# Side-chain preferences at the strand edge of a Clostridium RraB-domain protein

A tryptophan sits in an exposed β-strand of the target, a Regulator of ribonuclease activity B domain-containing protein from Clostridium, and offers its backbone to a partner strand. A helix flanks this edge on one side and the face of the sheet extends on the other. The binder is a 65-residue minibinder. Every structure and binding effect described here is inferred by computation, and none is measured.

Target sequence: MFKSINYKFKANIEKRERERLYLDTIKALKNAGSDLSKPHHIEHHFAVMHNCNITKMAESLKNEGYEVSEVYEETKEHGEKYYYFDGCKYCLVEPNIIFAESKRMTEIAAAFNEVYDGWGTKVE

Starting binder sequence: MAAPKREYVSFLGDPDSDDLSDSYRVRVTVSADDDLDAIERRLRRLIGNPDVALRLARRLLARRR

The binder's first strand pairs with target D117, W119, T121 and V123. Its second strand lies by the target helix, while its second helix crosses the sheet. Each variant is compared with the parent sequence, the best design up to that point, and substitutions always refer to the binder.

## The sheet face and the paired strand

The R55A variant is set against the parent sequence, and its predicted binding is indistinguishable. In the binder's second helix, R55 touches target Y84 and forms a salt bridge with target D117. Alanine keeps only the Y84 contact, so the bridge appears dispensable, perhaps because nearby binder residues make new contacts. The parent is retained.

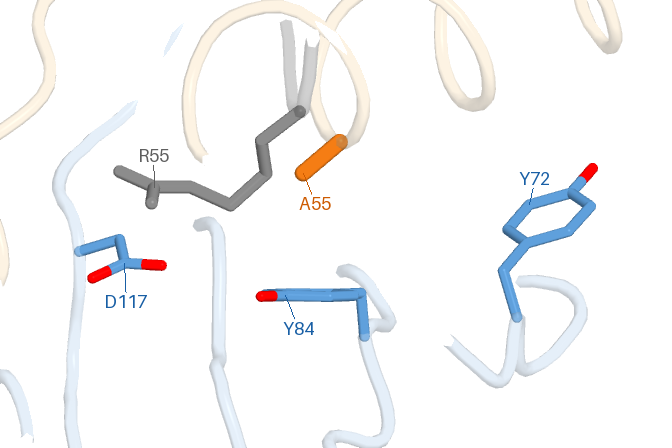
R55A beside target Y72, Y84 and D117, with the old side chain in gray, the new one in orange and target residues in blue. Throughout, dashed lines are the polar contacts of just the one model drawn; the text follows the consensus of the predictions, so the two can differ.

Introducing E7Y/S10H into the first strand lowers predicted affinity. In the parent, binder E7 pairs through its backbone with target V123, and binder S10 hydrogen-bonds to target H45. The variant cannot be placed reliably, so neither larger side chain can be singled out.

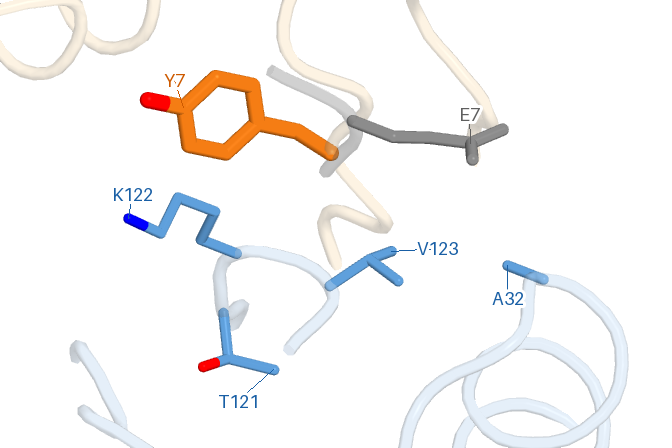
E7Y near target A32, T121, K122 and V123, with the variant laid onto the earlier design's pose.

For E7D/F11K, the computed effect on binding is negative, again without a dependable structure. Binder F11 ordinarily pairs with target W119 and rests its ring against target L21, Y22 and T25. A charged lysine would plausibly suit this largely nonpolar patch poorly, although the shorter acid at position 7 may contribute.

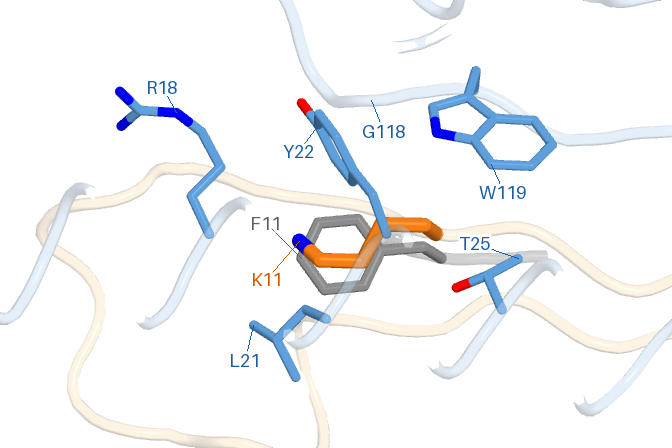
F11K among target R18, L21, Y22, T25, G118 and W119.

## The flanking helix and the residues around the strand

With R25I, predicted binding improves greatly. Arginine in the binder's second strand lies against target D24 and T25; isoleucine keeps both contacts and adds target L21. Its branched, nonpolar side chain favors strand geometry and probably extends the hydrophobic cluster around binder F11, which now also touches target G118. Although binder S10 and L12 lose their contacts with target H45, this variant becomes the parent.

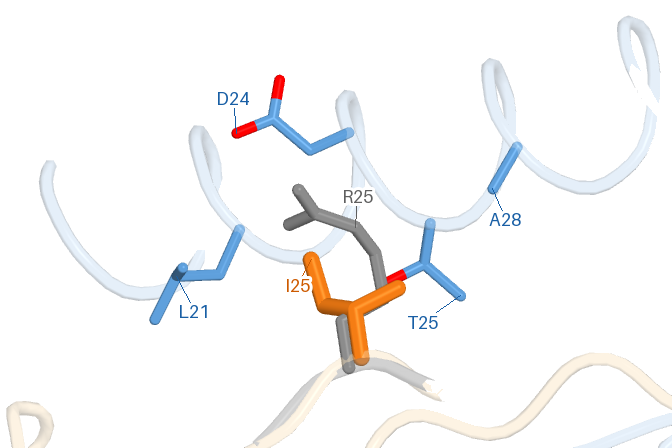
R25I beside target L21, D24, T25 and A28.

I25M/R55K is expected to lower affinity sharply, and no trustworthy complex emerges. Methionine is more flexible than isoleucine and may fit target L21 less snugly, while lysine changes the reach of the charge directed at target D117. Their effects cannot be separated.

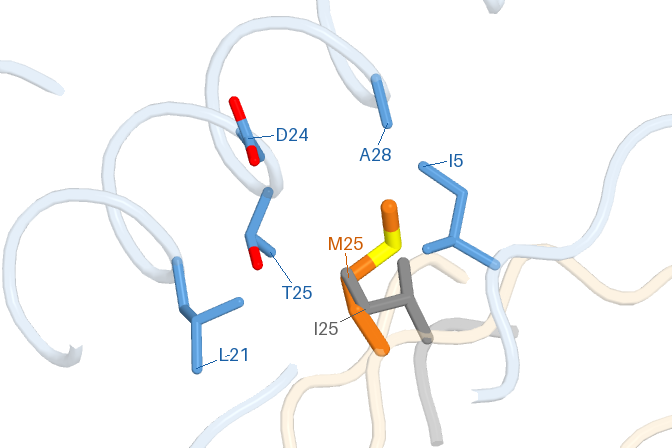
I25M with target I5, L21, D24, T25 and A28.

The E7K variant matches the parent in predicted binding and is not carried forward. Lysine preserves the pairing with target V123 and adds a hydrogen bond to the backbone of target A32. Since reversing the charge matters so little, the position probably contributes mainly through its main chain.

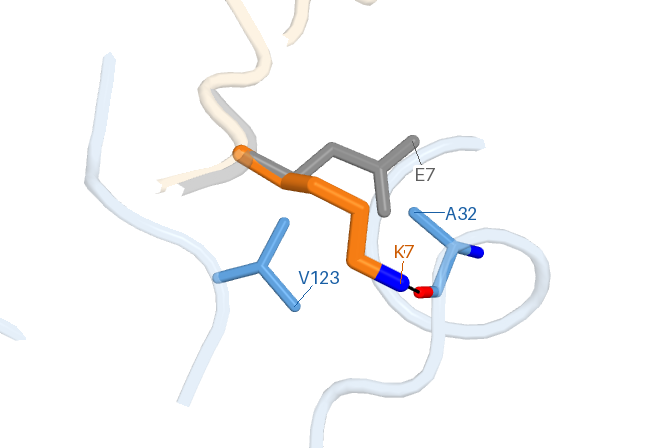
E7K next to target A32 and V123.

Introducing E7F/R59K greatly reduces predicted affinity and leaves the binding mode unresolved. In the parent, R59 of the second helix hydrogen-bonds to target H45 and forms a salt bridge with target D86. Lysine may be unable to serve both partners as the broad guanidinium group does, but the aromatic at position 7 could equally be responsible.

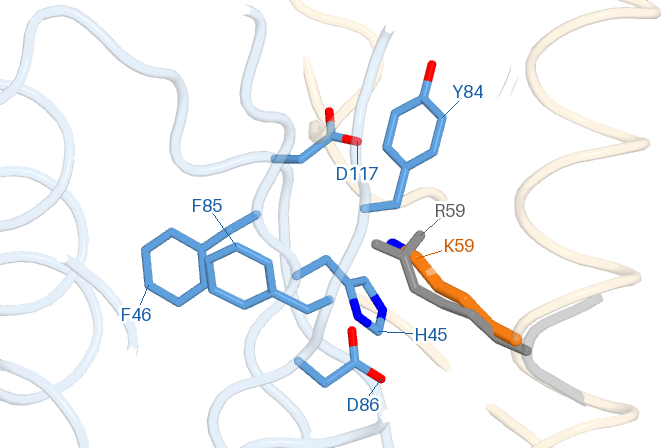
R59K near target H45, F46, Y84, F85, D86 and D117, with the variant laid onto the earlier design's pose.

For F11W, the computed effect is flat, and phenylalanine stays. Tryptophan touches the same target residues, L21, Y22, T25 and G118, and keeps the backbone pairing with W119. The patch seems to accept a larger ring without rewarding it, while the binder loop at P15 and D16 gives up some contacts.

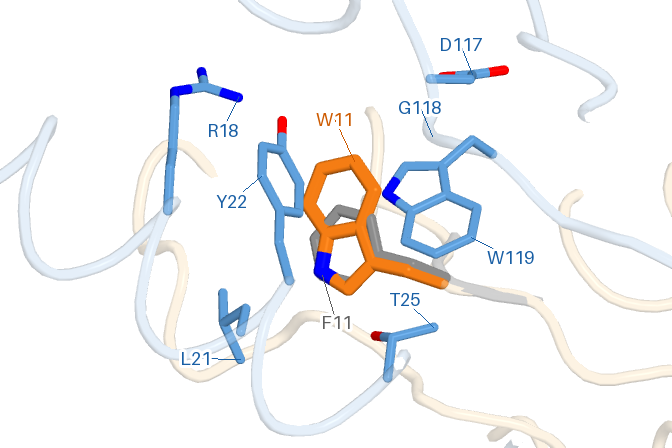
F11W among target R18, L21, Y22, T25, D117, G118 and W119.

With R27W, predicted binding suffers. This second-strand arginine touches target A32, and tryptophan reaches target N31 as well. The added contact does not explain the decline, though a large ring may be poorly buried at this margin of the site.

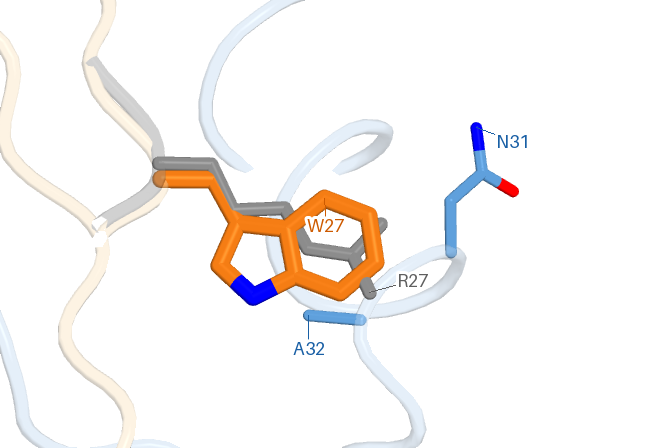
R27W beside target N31 and A32.

E7I/F11W is expected to weaken binding severely. The binder adopts a different pose, with its strand shifted by two residues. Binder I7 takes over the contacts that V9 makes in the starting design, with target A28, L29 and T121, while binder W11 pairs with target D117 in place of W119. Because F11W alone is tolerated, isoleucine or the combination is implicated: a second branched hydrophobe may invite a competing register.

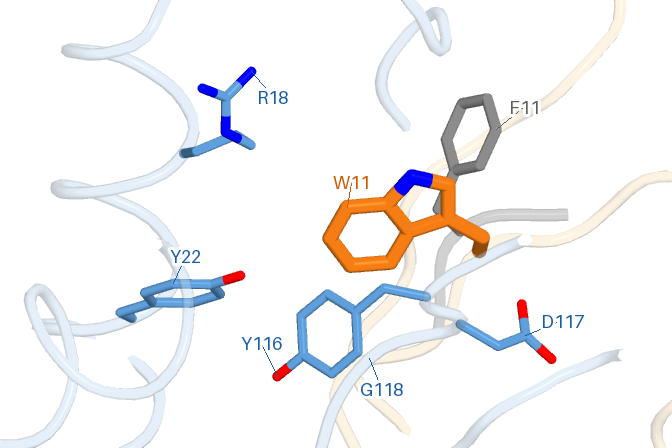
F11W near target R18, Y22, Y116, D117 and G118, with the old binder laid onto the new pose.

## The sheet face and its acidic residues

The D14E/R55F variant is far inferior to the parent in predicted binding and has no reliable placement. Binder D14, in a loop, only grazes target D117, whereas binder R55 forms a salt bridge with it. Phenylalanine would put a rigid, uncharged ring among charged residues, but this pair does not isolate that effect.

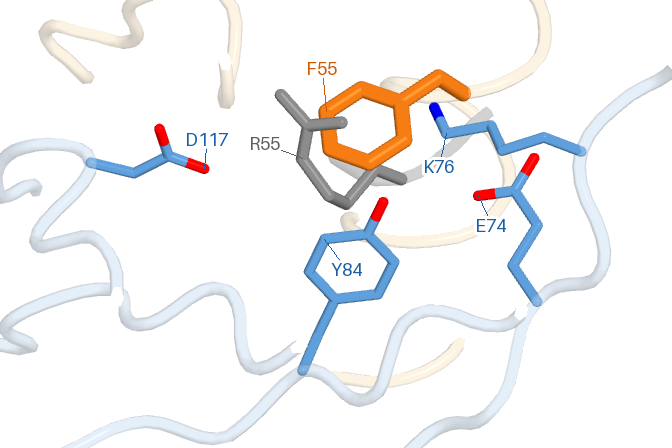
R55F near target E74, K76, Y84 and D117.

Introducing Y8W raises predicted affinity markedly. Tyrosine in the first strand lies against target K122; tryptophan also covers target T121 and hydrogen-bonds to target E43. The indole appears well suited here, combining a broad surface with an NH donor for the carboxylate. Elsewhere, binder R55 gains a salt bridge with target E74 and a hydrogen bond to target Y84. The variant becomes the parent, carrying both R25I and Y8W.

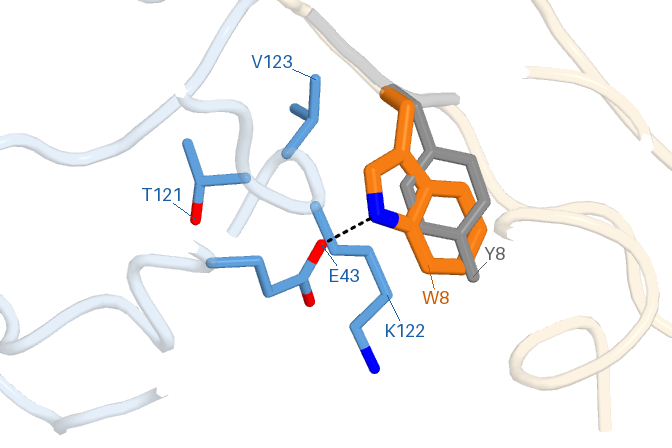
Y8W beside target E43, T121, K122 and V123.

For R55A in this background, the computed effect is neutral, and the parent stands. Alanine loses the polar links to target Y72, E74 and Y84 but still touches the Y84 ring. Arginine's attraction to E74 may be partly offset by repulsion from nearby target K76.

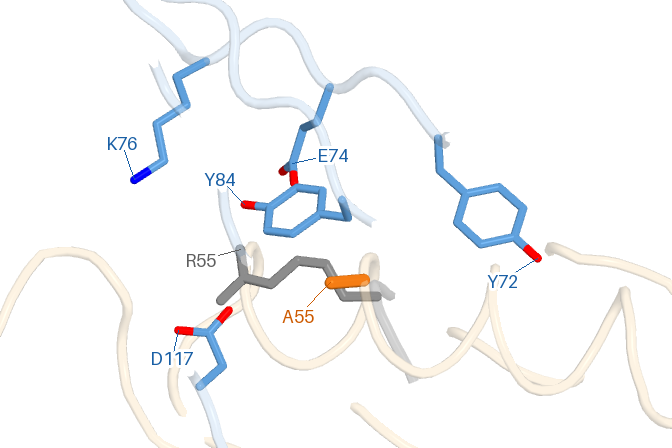
R55A with target Y72, E74, K76, Y84 and D117.

With S10H/G13Q, predicted binding is essentially unaffected, and the pair is not adopted. Binder S10 has only marginal contacts, whereas histidine hydrogen-bonds to target H45 and touches G120. Glutamine preserves glycine's backbone pairing with target D117 and adds a hydrogen bond to target R18. These gains may be cancelled by the loss of hydrogen bonds from binder W8, R55 and R59 to target E43, Y84 and H45, respectively.

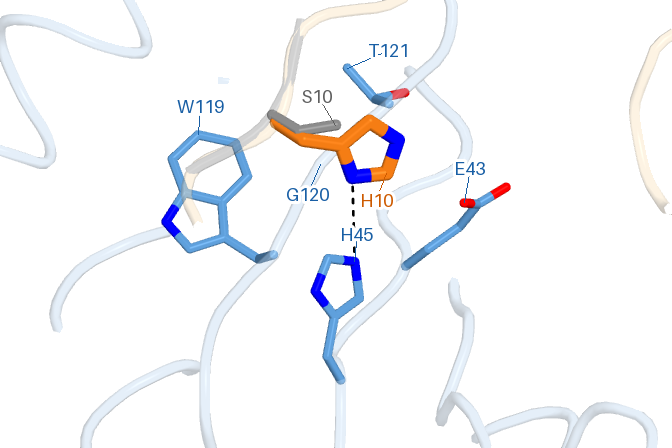
S10H among target E43, H45, W119, G120 and T121.

R63H is expected to lower affinity. Near the end of the second helix, arginine forms salt bridges with target E43 and D86. Histidine touches both and hydrogen-bonds to D86, but it is shorter and mostly uncharged. This acidic patch therefore seems to favor a full positive charge.

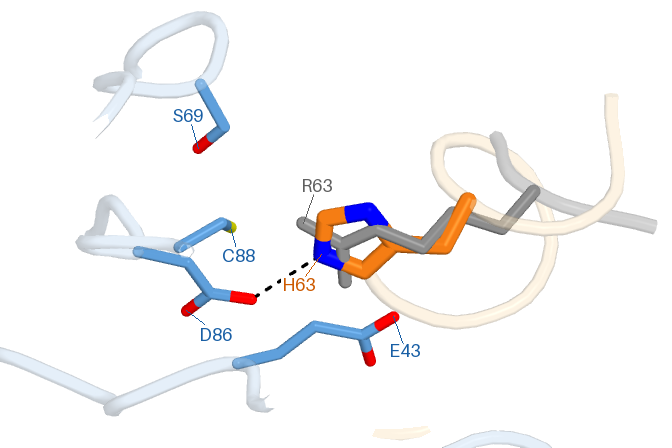
R63H near target E43, S69, D86 and C88.

The R55L variant is inferior to the parent in predicted binding. Leucine lies against target Y72 and Y84 but forfeits arginine's hydrogen bonds and its bridge to target E74. Alanine loses these too without penalty, so the likelier cost is nonpolar bulk beside the target's charged E74 and K76.

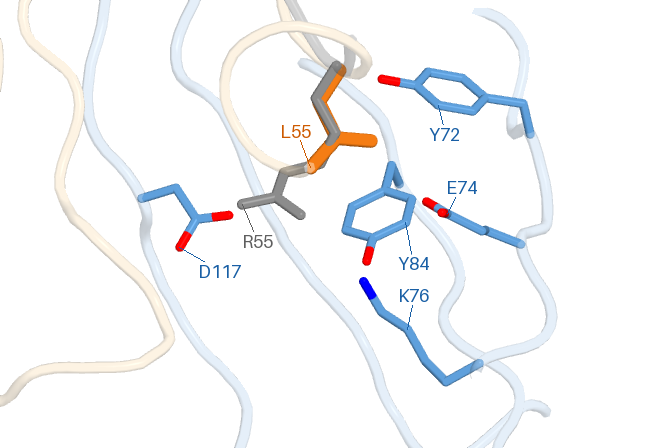
R55L with target Y72, E74, K76, Y84 and D117.

Introducing R55F alone lowers predicted affinity steeply. Of arginine's partners, the ring retains only target Y84. The contacts do not account for the size of the loss, but the progression from alanine through leucine to phenylalanine suggests that larger hydrophobes fit increasingly badly.

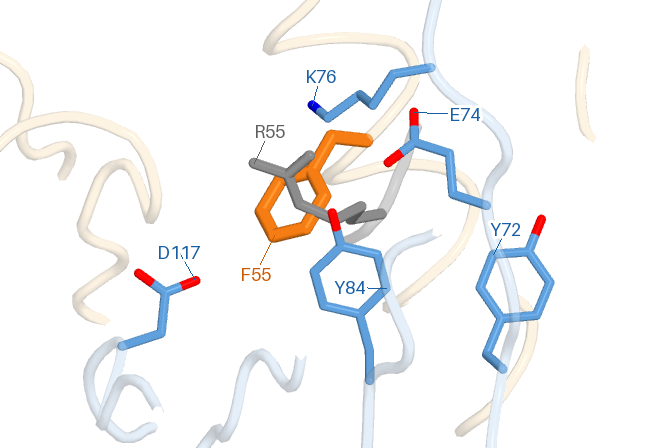
R55F with target Y72, E74, K76, Y84 and D117.

## The margins of the site

For R27Y/R55M, the computed effect is strongly negative, and the complex cannot be modelled with confidence. The pair removes the arginines facing target A32 and E74. Each substitution resembles an unfavorable one already seen, a ring at 27 and a sizeable hydrophobe at 55, so either or both may be responsible.

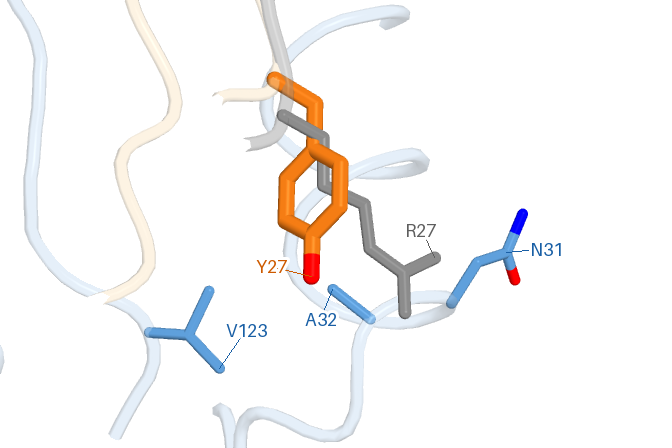
R27Y near target N31, A32 and V123.

With G13Q/Y24W, predicted binding improves, and the variant becomes the parent. Unlike glycine, binder Q13 lies against target D117 and hydrogen-bonds to target R18, while keeping the backbone pairing. Binder position 24, in the second strand, makes no lasting target contact as either tyrosine or tryptophan, so any effect there is probably indirect. Binder R58 also gains hydrogen bonds to target Y72 and E73. Neither substitution is tested alone, and G13Q brings no gain alongside S10H, so the credit belongs to the pair.

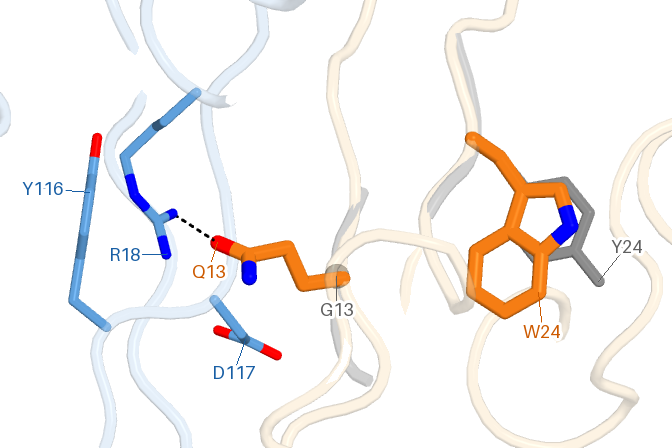
G13Q and Y24W, shown with target R18, Y116 and D117.

## Requirements of the site

The best design carries Y8W/G13Q/Y24W/R25I. Its interface is modelled with confidence, and it is predicted to bind far better than the starting design.

Final binder sequence: MAAPKREWVSFLQDPDSDDLSDSWIVRVTVSADDDLDAIERRLRRLIGNPDVALRLARRLLARRR

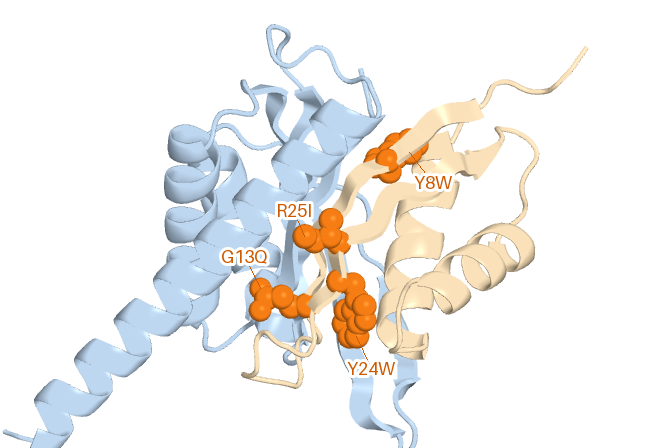
The whole final complex, with the target in pale blue, the binder in pale orange and side chains that differ from the start as orange spheres.

The predictions favor a binder strand held in register, with positions 7, 9, 11 and 13 pairing with target V123, T121, W119 and D117. Against the target helix, they favor a nonpolar cluster of binder V9, an aromatic at 11 and isoleucine at 25. On the strand's other face, tryptophan at 8 suits target E43, T121 and K122. Glutamine at 13 and tryptophan at 24 are supported only together.

Across the sheet, the predictions favor arginine at binder 63 for target E43 and D86; keeping R59 for target H45 and D86 is prudent, though less directly supported. Binder position 55 accepts arginine or alanine, and position 7 glutamate or lysine. The changes to avoid are bulky hydrophobes at 55, tryptophan at 27 and histidine at 63. On the weaker evidence of paired substitutions, so are a charge at 11 and a hydrophobe at 7 that could shift the strand's register.